# A helical minibinder against a Speriolin C-terminal domain

The starting design is a 77-residue minibinder that lays two helices against a mostly helical surface of the Speriolin C-terminal domain-containing protein from Euechinoidea.

Target sequence: MASPDTIIFGEVAFQLERVVLSRVFRGGSKQLTGYTLSNMEKMIQSHYDNHERPMLGRQLDEIEGELHMCGWDRDYHPGLVAHLIKKFGTFPTNTKAKSAARKRGWTEPQALKEEVLWRIPKEYIHDMIIILDCFFYLSEKYNISLFTW

Starting design: MRDDDDDDDRRERRRFLRKRLESAEKLYEKAKKAVKKLKEDGDGDGDDDDEDKLQKVKDFAEVLFDYIAELARRMRR

On the binder's first helix, Phe16 and Arg20 lie against the target's Cys70 and Asp133, Ser23 hydrogen bonds to its Gln110 and Lys113, and Lys30 pairs with its Glu114. The second helix brings Val57, Phe60, Val63 and Tyr67 to a stretch of target running from Leu117 to Asp133.

All structures and binding effects here are computed, not measured. Each candidate edits the incumbent, the best binder so far, and is compared with it.

## Along the two helices

What does F16Y/E70N do to the starting design?

Predicted binding is weaker, and both edits are dropped. Binder Tyr16 still rests on the target's Cys70 and Tyr137, and it trades packing on Asp133 for hydrogen bonds to the backbone of Asp133 and Tyr137. Binder position 70 has no lasting contact as Glu or Asn, so the contacts leave the setback unexplained.

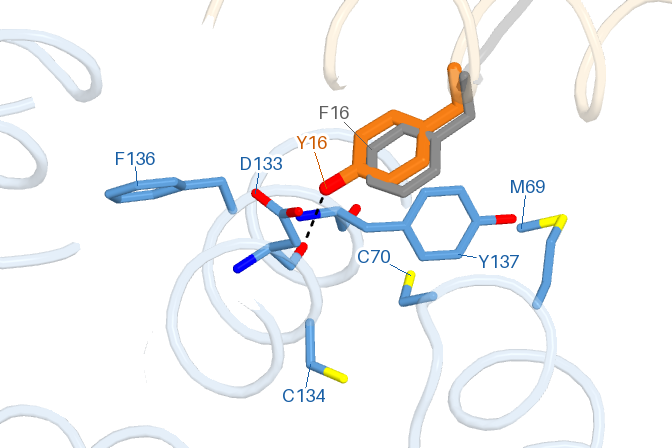
F16Y near target Cys70, Asp133 and Tyr137, with the old side chain gray, the new one orange and target residues blue. The close-ups each come from a single predicted structure, whose polar contacts are dashed; a bond that most other predictions lack is treated as absent in the text.

How does the charge reversal K26E fare?

The prediction is essentially unchanged, so the starting design stays. Binder Lys26 only grazes the target's Gln110, whereas Glu26 lies against it. Elsewhere, binder Glu12 loses its hydrogen bond to target Tyr137, which may offset any gain.

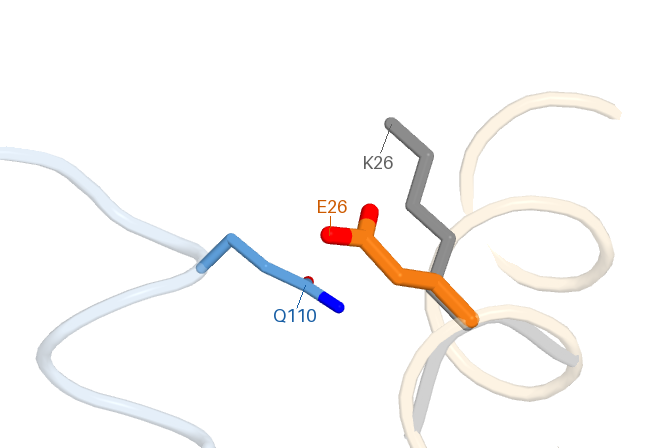
K26E beside target Gln110.

What happens with A34V?

It comes out level in the prediction and is not kept. Alanine and valine both rest on the target's Trp118, and the extra methyl groups reach no new partner.

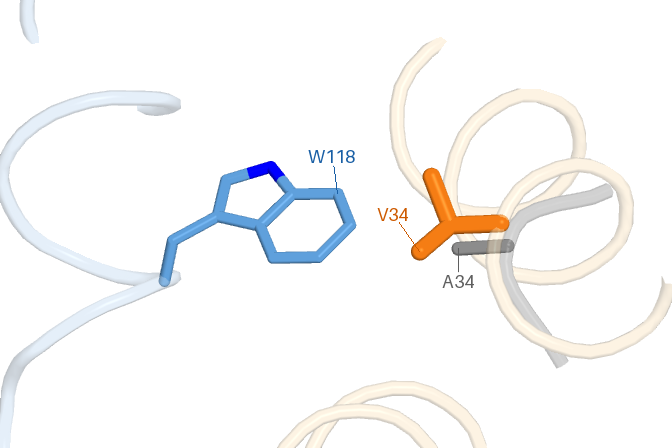
A34V beside target Trp118.

What about E29A/Y67F?

This candidate is expected to be a stronger binder and becomes the incumbent. Binder position 29 has no persistent contact before or after. Without its hydroxyl, the ring at 67 gives up a hydrogen bond to target Asp133, stays on Ile129 and adds packing on His126. Binder Arg20 also loses a hydrogen bond to the backbone of target Met69. A nonpolar ring may suit this site, but alanine also favors helices, so either edit could be responsible.

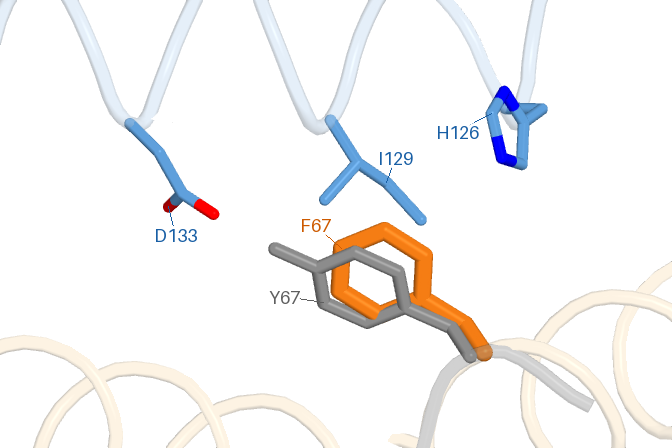
Y67F among target His126, Ile129 and Asp133.

## The hydrophobic patch and the Asp133 region

What is the effect of D59M/F60W?

The pair is predicted to destabilize the complex and is set aside. Binder Met59 still touches target Lys122 but cannot form the aspartate's salt bridge. Trp60 keeps the target's Trp118 and Ile125 while losing Leu117, suggesting that the larger ring fits less well. Elsewhere, binder Phe16 shifts its packing from target Asp133 to Phe136, and binder Phe67 gains target Ile130.

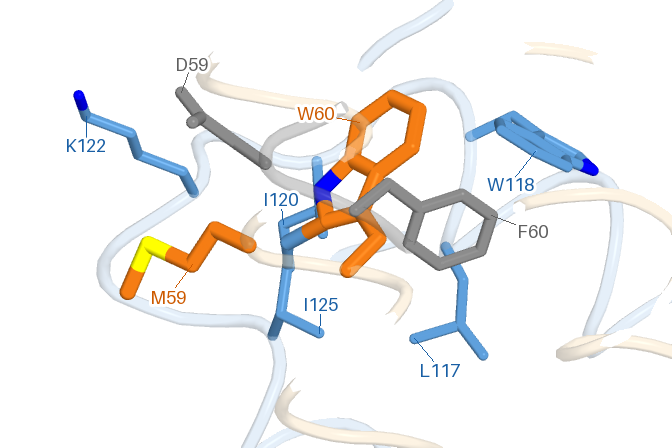
F60W and D59M with target Leu117, Trp118, Lys122 and Ile125.

Where does R20T/F67H land?

It falls far behind in the prediction, with no reliable placement on the target. In the incumbent, binder Arg20 lies against the target's Cys70 and Asp133, hydrogen bonding to the backbone of the former and forming a salt bridge with the latter. Threonine has neither the reach nor the charge for this, and histidine is a more polar neighbor for target Ile129 than Phe67 is. Either could contribute.

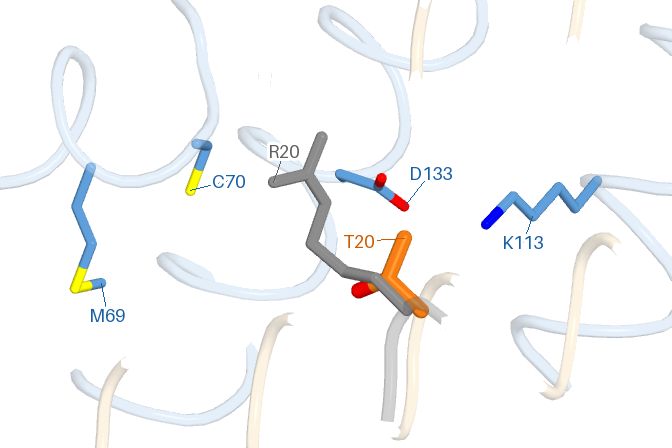
R20T overlaid on the incumbent's pose, near target Met69, Cys70 and Asp133.

How does D59S/F67W compare?

A weaker binder is expected, and the incumbent stands. Binder Ser59 touches target Lys122 without a salt bridge, while Trp67 keeps target Ile129 but loses His126. Both candidates that remove the charge at 59 have slipped, which hints that it matters, though each also enlarges a ring.

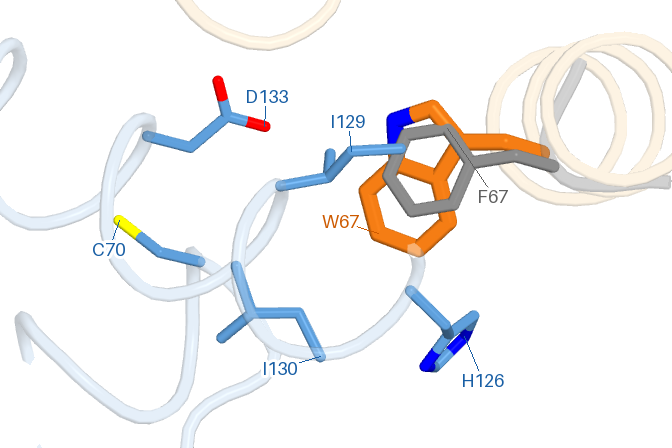
F67W near target His126, Ile129 and Ile130.

What comes of R13H/K19R?

Predicted binding stays about the same, and neither edit is adopted. Binder His13 rests on target Met69 as arginine did, and Arg19 takes over the lysine's salt bridge to target Glu140. Each replacement appears to do the same job as the original.

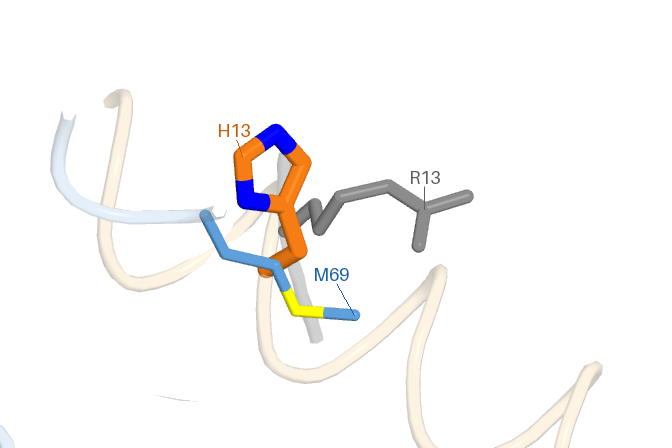
R13H beside target Met69.

What happens when two tyrosines go in, as F16Y/R20Y?

Predicted binding is much weaker, and no convincing complex emerges, so the edits are discarded. Binder Tyr16 gave a bound model earlier, which points suspicion at position 20. A neutral, rigid ring there cannot replace arginine's salt bridge to target Asp133 and may crowd target Cys70.

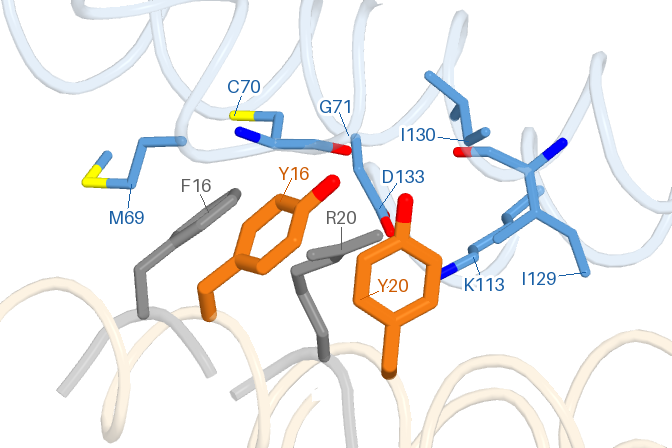
R20Y and F16Y overlaid on the incumbent's pose, near target Met69, Cys70 and Asp133.

What does R13N/F60S do?

It is predicted to destabilize the complex severely, leaving the binder's position uncertain, and is not kept. Binder Arg13 had rested on target Met69, while Phe60 had covered the target's Leu117, Trp118 and Ile125. A small polar serine would leave that greasy patch unfilled, making it the likelier cause, although the asparagine is not tested separately.

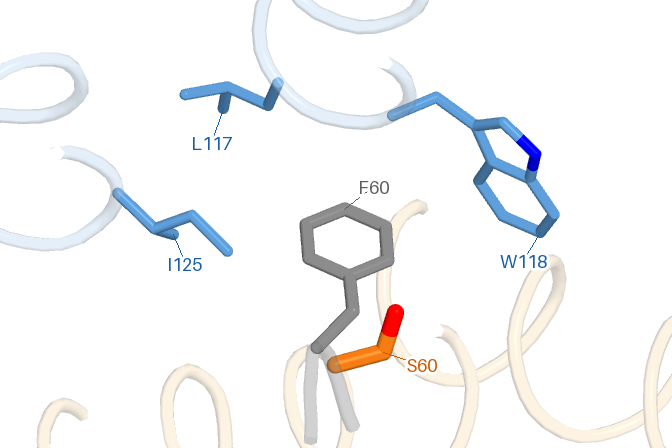
F60S overlaid on the incumbent's pose, with target Leu117, Trp118 and Ile125.

And R20T/K26Q?

This candidate is expected to be a far weaker binder, with no dependable pose, so the incumbent remains. Binder Lys26 only brushes target Gln110 and has already tolerated a charge reversal. The more plausible cause is again the loss of binder Arg20 and its hold on the target's Cys70 and Asp133.

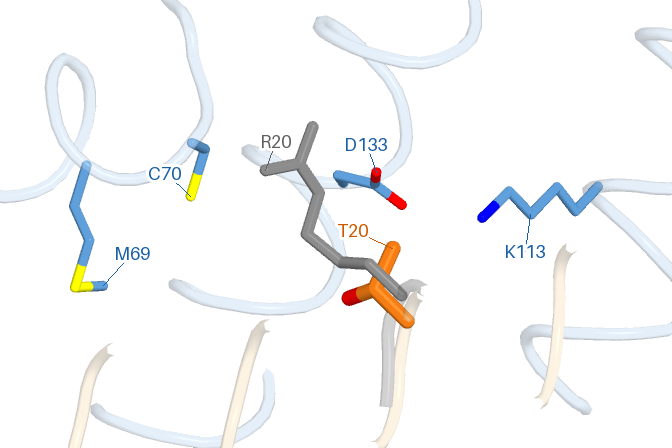
R20T overlaid on the incumbent's pose, near target Cys70, Lys113 and Asp133.

## From Trp118 across to Tyr137

What is the result of placing two leucines, K30L/V57L?

The candidate comes out behind in the prediction and is dropped. Binder Leu30 lies against the target's Glu114 and Trp118 but forfeits the salt bridge to Glu114. Leu57, though larger than valine, hardly meets Trp118, and binder Ser23 loses its backbone hydrogen bond to target Gln110. The added nonpolar bulk seems not to repay these losses.

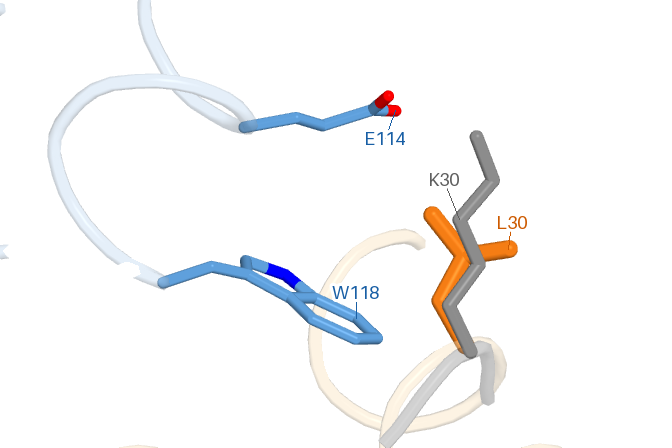
K30L with target Glu114 and Trp118.

How does F16Y do on its own?

Predicted binding is stronger, and Tyr16 joins Ala29 and Phe67 in the incumbent. The binder's ring keeps its packing on the target's Cys70, Asp133 and Tyr137, adds Met69, and gains hydrogen bonds to the backbone of Asp133 and Tyr137. The hydroxyl probably supplies polar anchoring at no cost in ring contact. The earlier setback with F16Y/E70N may therefore reflect E70N, though the background also differed.

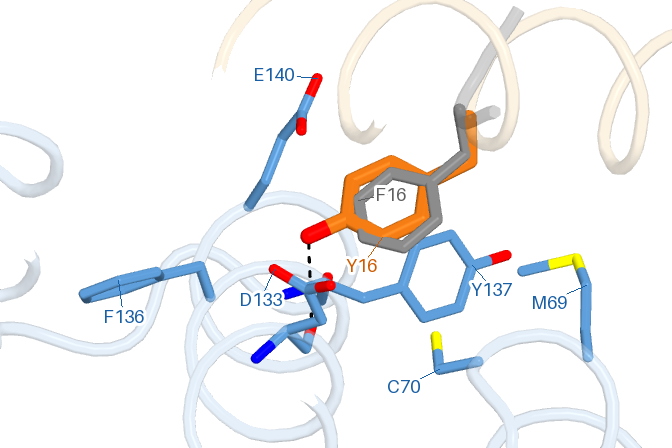
F16Y among target Met69, Cys70, Asp133 and Tyr137.

What about S23W/L27I?

It trails by a wide margin in the prediction, finds no trustworthy pose and is left behind. Binder Ser23 had hydrogen bonded to the target's Gln110 and Lys113, with Leu27 lying against Lys113 and Glu114. Isoleucine is a modest change, whereas tryptophan removes the serine hydroxyl and may be too bulky for such a close approach.

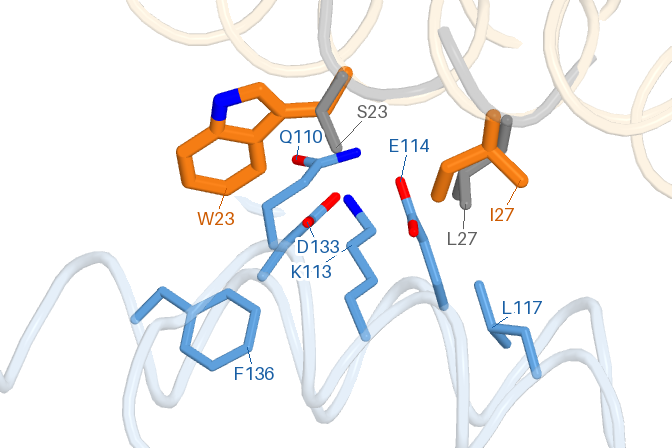
S23W and L27I near target Gln110, Lys113 and Glu114.

What does reversing a charge with E70K do?

It is predicted to destabilize the complex, so the binder keeps Glu70. Lysine makes a hydrogen bond to target His126 where glutamate had no lasting contact. On the other helix, however, binder Glu12 and Tyr16 lose packing on target Tyr137 and Asp133, respectively, and binder Arg15 loses a salt bridge to target Glu140. Both replacements of Glu70 accompany setbacks, so it may help in a way that direct contacts do not show.

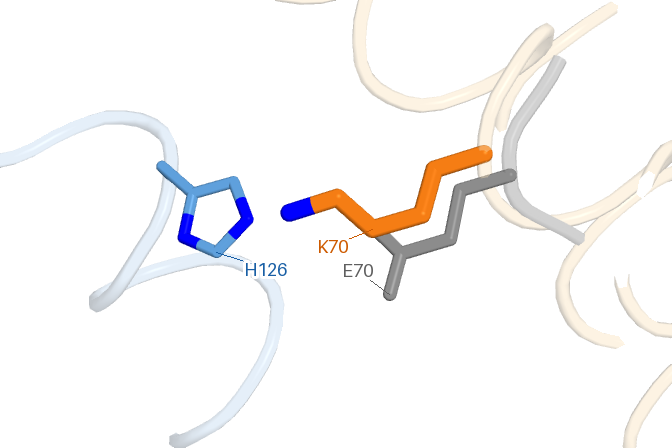
E70K beside target His126.

How does L27I/V57A fare?

It comes out ahead in the prediction, and both edits enter the incumbent. Binder Ile27 lies against the target's Lys113 and Glu114 as leucine did, and Ala57 rests on target Trp118 as valine did. With the same partners, the contacts neither explain the gain nor assign it to one edit. The result does make S23W the likelier source of trouble in the earlier pairing.

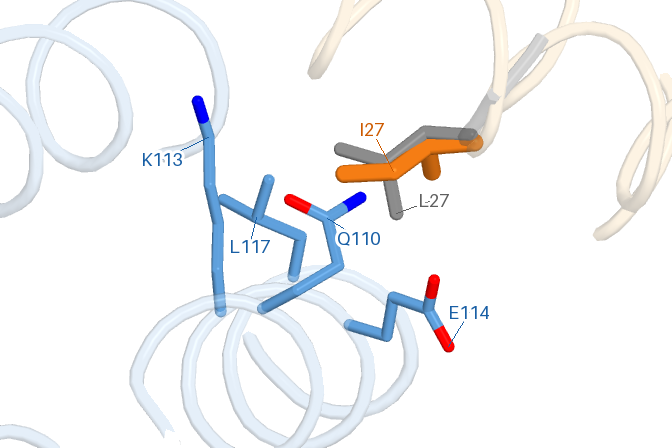
L27I near target Lys113 and Glu114.

What follows from R20I/F60L?

Predicted binding is far weaker, with no credible docked arrangement, and the incumbent is retained. Isoleucine at binder position 20 can form neither the salt bridge to target Asp133 nor arginine's hydrogen bond to the Cys70 backbone. Leucine at 60 offers less surface than phenylalanine to the target's Leu117, Trp118 and Ile125. The two effects cannot be separated.

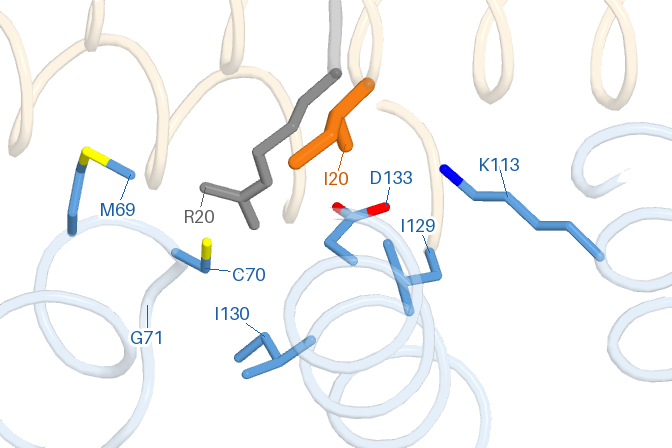
R20I overlaid on the incumbent's pose, near target Met69, Cys70 and Asp133.

## The complex as a whole

The best design carries F16Y/L27I/E29A/V57A/Y67F. It is expected to be a much stronger binder than the starting design, and its interface is modelled with confidence.

Final design: MRDDDDDDDRRERRRYLRKRLESAEKIYAKAKKAVKKLKEDGDGDGDDDDEDKLQKAKDFAEVLFDFIAELARRMRR

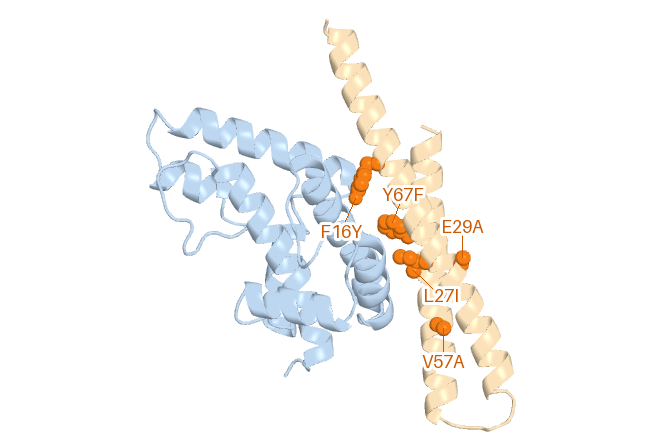
The whole final complex, with the target pale blue, the binder pale orange and side chains that differ from the start as orange spheres.

## What this target wants

The predictions favor arginine at binder position 20, reaching the target's Asp133 and Cys70 backbone, and phenylalanine at 60, covering its Leu117, Trp118 and Ile125. Every candidate replacing either falls behind, though always with a second edit present. The clearest single gain is tyrosine at 16, which combines ring packing with hydrogen bonds to the target's backbone.

Around these, the predictions favor a small polar residue at 23 facing target Gln110 and Lys113, and phenylalanine at 67 against target His126 and Ile129. Ile27 and Ala57 are favored as a pair. Complementary charges look worth keeping: binder Lys19, Lys30 and Asp59 opposite target Glu140, Glu114 and Lys122, respectively. Positions 13, 26 and 34 appear to allow some variation, and arginine can stand in at 19.

The predictions argue against extra bulk at 23, 57, 60 and 67, smaller side chains at 60, neutral ones at 20, and replacing binder Glu70, which hydrogen bonds to target His126 in the final model.